The target is tRNA pseudouridine synthase A from Blochmanniella floridana.

Target sequence: MQKLVLGVEYDGSMYCGWQKQKCVSSIQSCLEYALSKVSSESILVFCGGRTDSGVHALEQIVHFETQLKCSRSAWTLGVNCHLPNDICVRWVSEVDNSFHARFSAISRRYCYFIYNNRIRSAVFCKRVWSYSRFLDVNKMSKAAQYLLGENDFSVFRSSGSQSCSTNRNIYHLRVIRQGHYVVIDIRANAFLYRMVRNIVGSLVEVGCGNKPVTWILELLKNYRGSLNRITAPASGLYLVEIKYPRYYLFQK

Starting nanobody, numbered sequentially along the chain: QVQLQESGGGLVQAGGSLRLSCAASGTTLSIYVVGWYRQAPGKEREFVATIISNGYTAYADSVKGRFTISRDNAKNTVYLQMNSLKPEDTAVYYCAVEGPYDDDDDYWGQGTQVTVSS

Co-folded model of the target and the binder:
């Protein structure tokens, strides 16, 4: 029995998230099917960061165990032959048996893409958030600074979460404009249910001028019941990296 | 300016035990990956054990069942309990930390000598 790690890319727009569920399409079910076809085993996979319906990944990290010893091409090209075109195994690596895709992870990094233009993007409509009002990224950046470090992020959690703790540690949070695009780049130890999308929605309220910069601090420190904030669409959100201890060097 | 200070090394007979300590200043170890590494004369530095910020641990096969890594956040210290020591465990033991940030530097202690006599 050997343990393998996969780097997996997917466009999540046609899927009901990572997590396998009854009677719906999921990234997990597609990947388990493809792996099982290659190995002739019933394969179970574990990911480093579950993604919601419509959320994308440039590099989801997945581990599984198998008795089959075969080439790297079998686990990449061979598995990809059994996957839909919008899910792709990019690489495979052997890993120490102590590795766990979720529990060995140090941090997760997401990027959120906003197409900030009066006229929406047709070509990228499922892969960005088209936002028509001007966004002041300097104000958004100032507001984002209140979120750095360890805080109680319960105000940014959507209902349906079963997390034991609402404390998280945001290691970086950057807001950058490039042409018509506004990009939010965030890294934390972990995220609560819809936390990134709720943070982005709140930062956009500041950026468009509906709320002052200090509103973000008010939400975080002294929240007074439910506020009518926008949850940013899943289409703009990408899981871009999961960081692991150097001991688990992956041969990509 | 993270500084790491190892202690607890020394001379011990085969079958004995030692407890190494790695105390940190200039940072809080609770957010870091902390690892123990060792280097015997003429050999490459090798991994011994690690503890991740969430408490998950991993060990080299050569020390599994004999060594235990633990963390005391109140003392900002990581320990390596080494039991059933063998002459092959003789080495300089180093504490190292790696951070959760993209651009964090790795930090290493100066090392502590462990010598296991037969």
């Amino acid at each position: 029995m050997q343990k393998l790690v996969l780097g997996v890319e997917y466009d999540g727009s046609m899927y009901c998230g990572w997590q396998k569920q009854k009677c719906v399409s999921s990234i997990q079910s597609c990947l388990e099917y493809a792996l099982s076809k290659v190995s002739s085993e019933s394969i179970l996979v574990f990911c480093g960061g579950r993604t919601d319906s419509g959320v994308h990944a440039l590099e989801q990290i997945v581990h599984f165990e198998t008795q089959l010893k075969c080439s790297r091409s079998a686990w990449t090209l061979g598995v990809n032959c059994h996957l839909p075109n919008d899910i792709c195994v990019r690489w495979v690596s052997e890993v120490d048996n102590s590795f766990h895709a979720r529990f060995s992870a140090i941090s997760r990094r997401y990027c959120y893409f906003i197409y900030n233009n009066r006229i929406r993007s047709a070509v990228f409509c499922k892969r960005v958030w088209s936002y028509s009002r001007f966004l002041d990224v300097n104000k958004m950046s100032k507001a984002a600074q209140y979120l750095l470090g360890e805080n109680d992020f319960s105000v940014f959690r959507s209902s349906g979460s079963q997390s034991c703790s609402t404390n998280r540690n945001i290691y970086h949070l950057r807001v950058i404009r490039q042409g018509h695009y506004v990009v939010i780049d965030i890294r934390a130890n972990a995220f609560l249910y819809r936390m990134v999308r709720n943070i982005v929605g709140s930062l956009v309220e500041v950026g468009c001028g509906n709320k002052p910069v200090t509103w973000i601090l008010e939400l975080l420190k002294n929240y007074r019941g439910s506020l009518n904030r926008i949850t940013a669409p899943a289409s703009g959100l990408y899981l871009v990296e999961i960081k692991y201890p150097r001991y688990y060097l992956f041969q990509k | 300016q993270v500084q790491l200070q190892e202690s607890g090394g020394g001379l011990v007979q085969a079958g004995g035990s030692l407890r190494l300590s790695c105390a940190a200043s200039g940072t809080t170890l609770s957010i870091y990956v902390v690892g123990w590494y060792r280097q015997a004369p003429g050999k490459e530095r090798e991994f011994v054990a690690t503890i991740i910020s969430n408490g998950y641990t991993a060990y080299a096969d050569s020390v599994k069942g004999r060594f235990t890594i633990s963390r005391d956040n109140a003392k900002n210290t990581v320990y390596l309990q080494m039991n059933s020591l063998k002459p092959e465990d003789t080495a300089v033991y180093y504490c190292a930390v790696e951070g959760p940030y993209d651009d964090d530097d790795d930090y290493w202690g100066q090392g502590t000598q462990v010598t296991v006599s037969s």

Every structure here is computed, and every effect on binding is a model's prediction rather than a measurement.

Q: Do E98Y and Y101F make this nanobody a weaker binder of the target?

A: Yes, weaker by prediction. In the starting design, CDR3's Glu98 rests against target Pro245 and Arg246 and hydrogen-bonds to the Arg246 backbone, while Tyr101 lies against target Tyr171. The variant cannot be placed reliably, so the cause is uncertain, though an acid plausibly suits the neighbouring arginine better than a bulky ring does. The starting design remains the parent sequence.

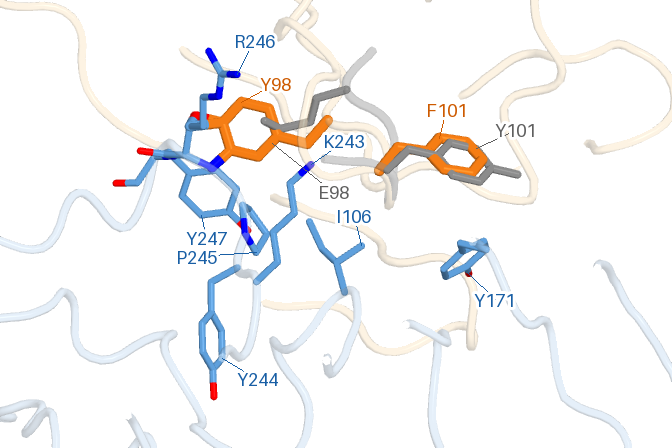
E98Y and Y101F near target Tyr171, Pro245 and Arg246, with old side chains gray, new ones orange and target residues blue. Throughout, dashed lines are the polar contacts of just the one model drawn; some don't hold up in repeat predictions, and the text doesn't count them.

Q: Suppose Y56F and Y101E were introduced. What would happen to binding?

A: It would likely improve greatly. In CDR2, Phe56 keeps the tyrosine's packing on target Phe103 and Ser104 but gives up contact with His100 and a hydrogen bond to the Ser98 backbone. Glu101 still touches target Tyr171, and adds a hydrogen bond to His172 and a salt bridge with Arg187. Either substitution could account for the gain, and both enter the parent sequence.

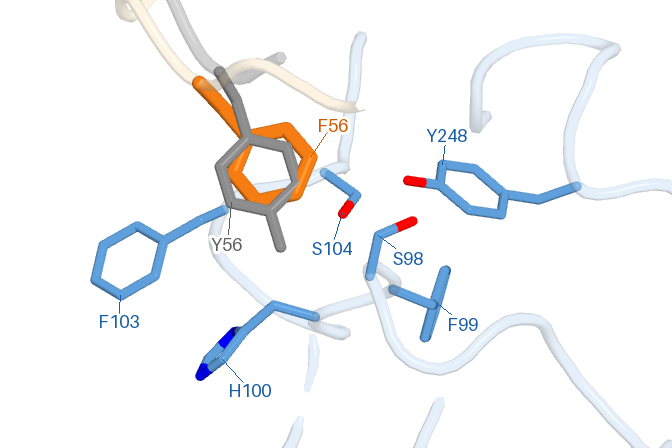
Y56F beside target Ser98, His100, Phe103 and Ser104.

Q: True or false: the variant with V33M, E98D, P100V and D102E binds less tightly than the parent sequence.

A: True, it is predicted to bind far less tightly. In the parent, CDR1's Val33 fits against target Ile106 and Pro245, Pro100 meets target Tyr171, and Asp102 pairs with target Arg187. Both acids keep their charge but change their reach, and losing proline may loosen CDR3. With no dependable pose, these effects cannot be separated.

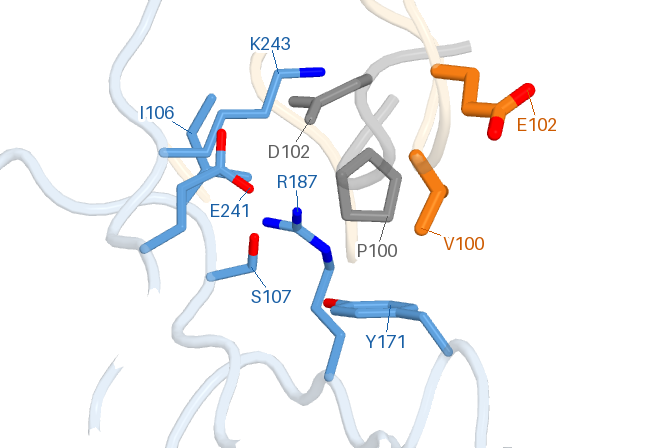
D102E and P100V, laid onto the earlier design's pose, near target Tyr171, Arg187 and Glu241.

Q: What is your best estimate: do G99S and E101Y strengthen, weaken or preserve binding?

A: They strengthen it, by this estimate. Ser99 keeps glycine's backbone hydrogen bond to target Lys243 and may make the loop less flexible. The restored Tyr101 stays against target Tyr171 but drops the glutamate's links to His172 and Arg187. Meanwhile binder Asp102 gains a hydrogen bond to target His172 and a salt bridge with Arg174, which may compensate. Both substitutions are carried forward.

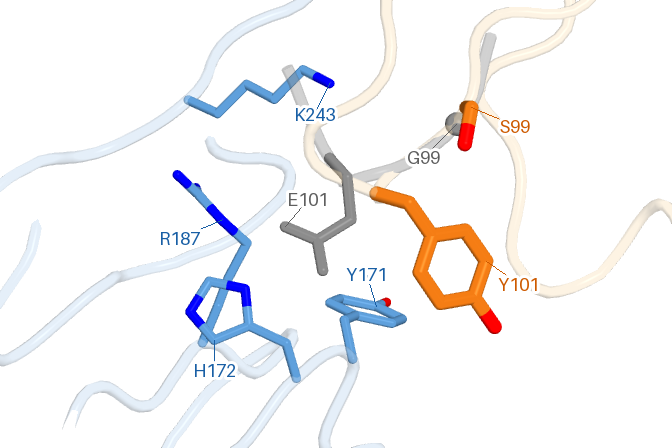
E101Y and G99S with target Tyr171, His172, Arg187 and Lys243.

Q: What happens to binding when the binder carries I52L and D102Y?

A: It probably deteriorates sharply. In CDR2, Leu52 touches target Ser104 just as isoleucine did. Tyr102 exchanges the aspartate's bonds to target His172, Arg174 and Arg187 for packing against Glu241. In this pose that seems a poor trade, even though it removes a like-charge pairing with Glu241. The leucine may also contribute.

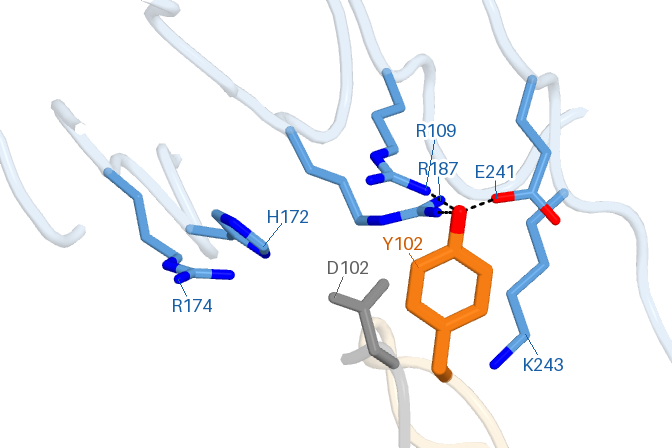
D102Y among target His172, Arg174, Arg187 and Glu241.

Q: What is the predicted effect of I31V, I52L, N54Q and P100I?

A: Negative, and strongly so. In the parent, Ile31 only grazes target Asn169 and Tyr171, Ile52 meets target Ser104, and Asn54 hydrogen-bonds to the target's Phe103 backbone. Three substitutions are chemically mild, while the fourth removes the proline ring from target Tyr171. The model finds no convincing pose, leaving the cause open.

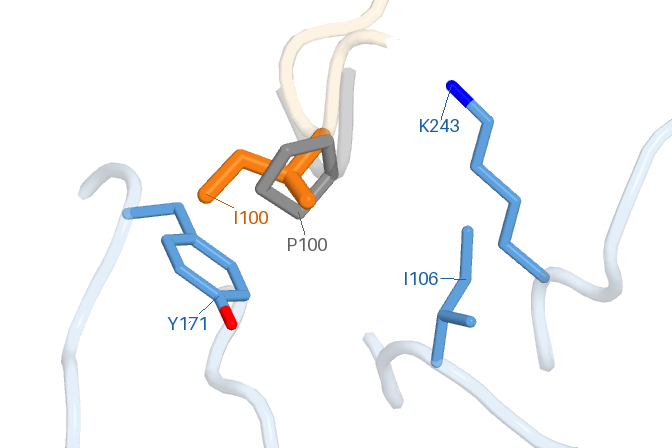
P100I near target Ile106, Tyr171 and Lys243.

Q: Do D102Y and D104G make the nanobody a weaker binder?

A: Yes, much weaker in the model. Tyr102 merely brushes target Arg187, where aspartate had a salt bridge, and the bonds to His172 and Arg174 disappear. Gly104 loses the backbone hydrogen bond that Asp104 made to target Arg246. CDR3 appears to surrender polar contacts without finding replacements here, and the parent sequence stands.

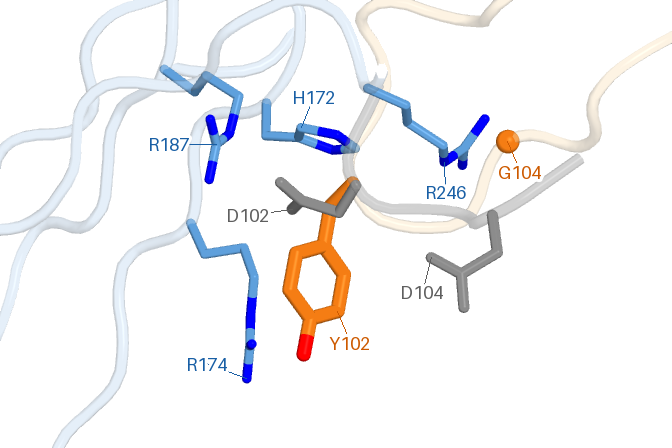
D102Y and D104G with target His172, Arg174, Arg187 and Arg246.

Q: Suppose N54Q, F56G, A58Q and P100A were introduced. How would binding respond?

A: It would probably weaken a great deal. These substitutions remove the rings that cover target Phe103, Ser104 and Tyr171, and lengthen the amide that reached the Phe103 backbone. They also enlarge binder Ala58, which only skims target Ser98 and Tyr248. Lost packing is a reasonable guess, but there is no trustworthy pose to confirm it.

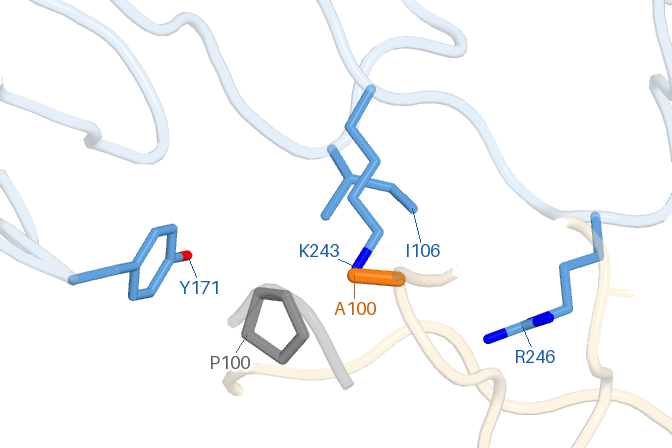
P100A, laid onto the earlier design's pose, near target Ile106 and Tyr171.

Q: True or false: the variant with F56H and A58I binds less tightly than the parent sequence.

A: True, its predicted binding is far weaker. His56 keeps contact with target Phe103 but loses Ser104, perhaps because a smaller, more polar ring covers this patch less well. Ile58 gains packing on target Tyr247 and Tyr248, and binder Ile52 reaches target Pro245. Added contacts evidently do not guarantee a better prediction.

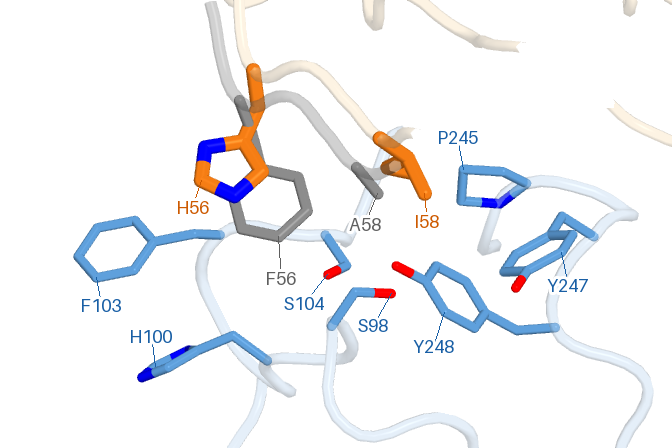
F56H and A58I beside target Phe103, Ser104, Tyr247 and Tyr248.

Q: Would you estimate that F56G and D106E strengthen, weaken or preserve binding?

A: They weaken it, by this estimate. Gly56 has no side chain to lay against target Phe103 and Ser104. In CDR3, Glu106 retains the salt bridge with target Arg246 but loses the aspartate's packing there. Binder Ile52 and Pro100 pick up target Ile106, while Asp102 lets go of target His172 and Arg174. The missing ring is a plausible cause, although it is not tested alone.

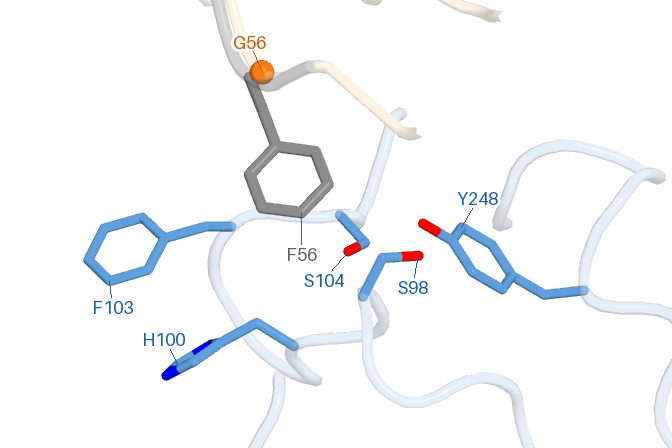
F56G next to target Phe103 and Ser104.

Q: What happens to binding when the binder carries V34M and S99T?

A: It probably deteriorates. CDR1 position 34 makes no lasting target contact as valine or methionine, and Thr99 keeps serine's backbone hydrogen bond to target Lys243. A few contacts even appear elsewhere, so the contacts do not explain this decline.

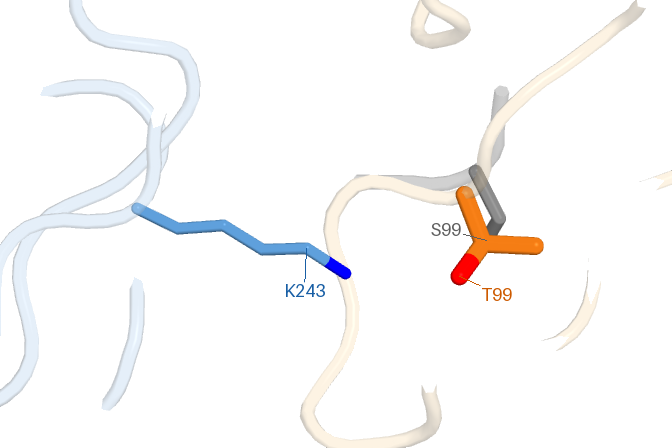
S99T beside target Lys243.

Q: What is the expected effect of V33F, P100A, Y101R and D106G?

A: Negative, by a wide margin. No reliable pose emerges, so any explanation rests on the parent. Phe33 may crowd target Ile106 and Pro245, and Arg101 brings positive charge near target Arg187. Ala100 removes a ring from target Tyr171, and Gly106 cannot form a salt bridge with target Arg246.

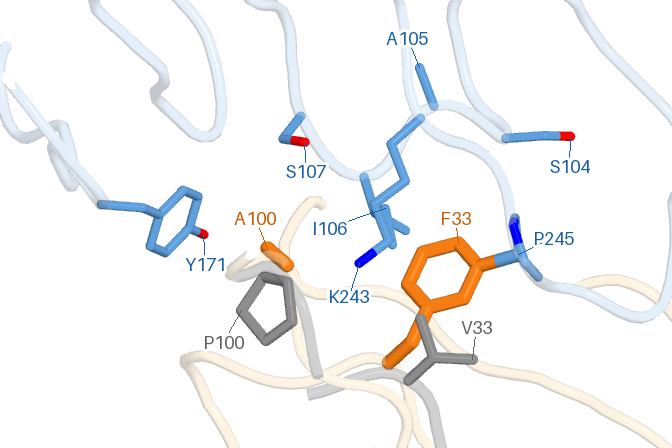
P100A and V33F near target Ile106, Tyr171 and Pro245.

Q: Do I52G, F56I, P100E and D106N make the nanobody a weaker binder?

A: Yes, far weaker by prediction. The CDR2 substitutions shrink the surface that met target Phe103 and Ser104. In CDR3, a charged side chain replaces the proline against target Tyr171, and a neutral amide replaces the acid paired with target Arg246. The variant's placement is too uncertain to single out one cause.

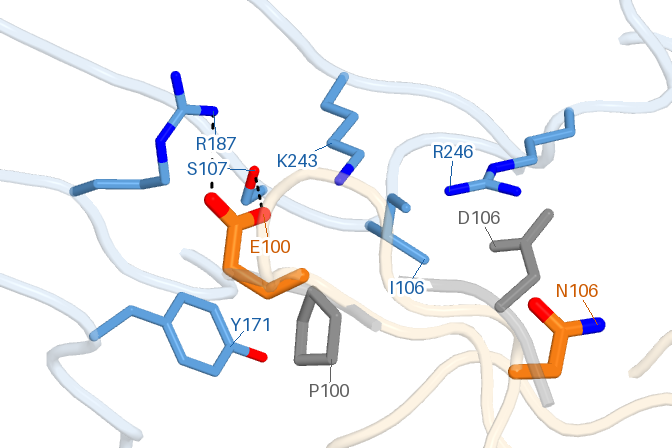
P100E and D106N near target Tyr171, Arg187 and Arg246.

Q: Suppose I31T, V33A, D102Y and D104G were introduced. What would happen to binding?

A: It would likely improve greatly, and the modelled pose shifts. Where isoleucine only grazed the surface, Thr31 packs against target Glu150 and Asn169 and hydrogen-bonds to Asn169 and, through its backbone, Tyr171. Ala33 keeps target Ile106 but releases Pro245. Binder Thr28 and Ser30 now hydrogen-bond to target Glu150, and binder Tyr32 rests on target Tyr171.

Tyr102 gives up the aspartate's salt bridges, but lies against target Glu241 and Lys243 and hydrogen-bonds to the backbone of Ile242 and Tyr244. The backbones of Tyr102 and Gly104 both bond to target Arg246. D102Y and D104G alone fare badly on this same parent, so adding I31T and V33A makes the difference, perhaps by allowing a pose that accommodates the tyrosine. All four are kept.

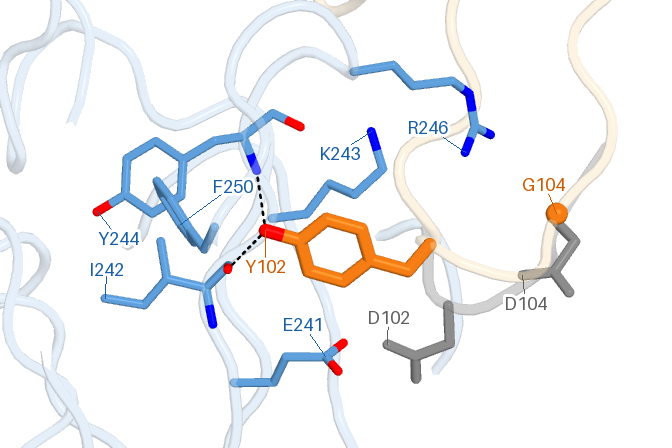
D102Y and D104G, with the old binder laid onto the new pose, near target Glu241, Ile242, Lys243, Tyr244 and Arg246.

This last variant is the best overall, with a confidently modelled interface and far better predicted binding than the start. It carries I31T, V33A, Y56F, G99S, D102Y and D104G.

Final sequence: QVQLQESGGGLVQAGGSLRLSCAASGTTLSTYAVGWYRQAPGKEREFVATIISNGFTAYADSVKGRFTISRDNAKNTVYLQMNSLKPEDTAVYYCAVESPYYDGDDYWGQGTQVTVSS

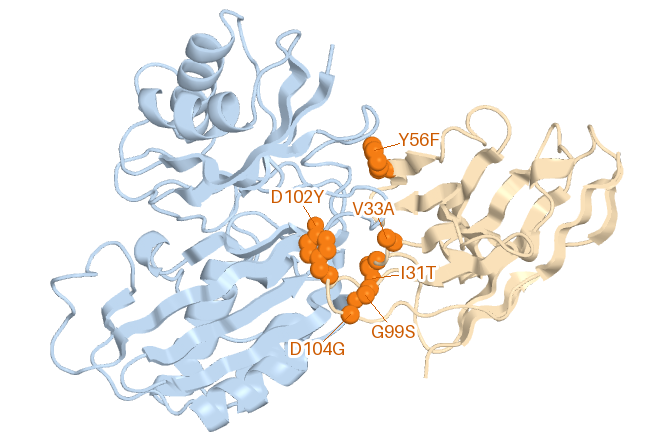
The final complex, with the target pale blue, the binder pale orange and side chains that differ from the start as orange spheres.

The predictions favor a CDR1 with small hydroxyl side chains at 28, 30 and 31 facing target Glu150 and Asn169, and a small residue at 33 against target Ile106. In CDR2, they favor Asn54 bonding to the target's Phe103 backbone and phenylalanine at 56 covering Phe103 and Ser104. In CDR3, they favor the acids Glu98 and Asp106 beside target Arg246, Ser99 bonding through its backbone to target Lys243, and Pro100 and Tyr101 against target Tyr171. Position 102 depends on the pose: aspartate suits the target's Arg174 and Arg187 in the earlier one, and tyrosine suits target residues 241 to 244 in the later one.

The predictions argue against replacing Pro100, enlarging residue 33, shrinking Phe56, altering the acids at 98 and 106, or introducing Tyr102 without the CDR1 changes. Because substitutions are always tested in groups, these preferences are inferences about combinations.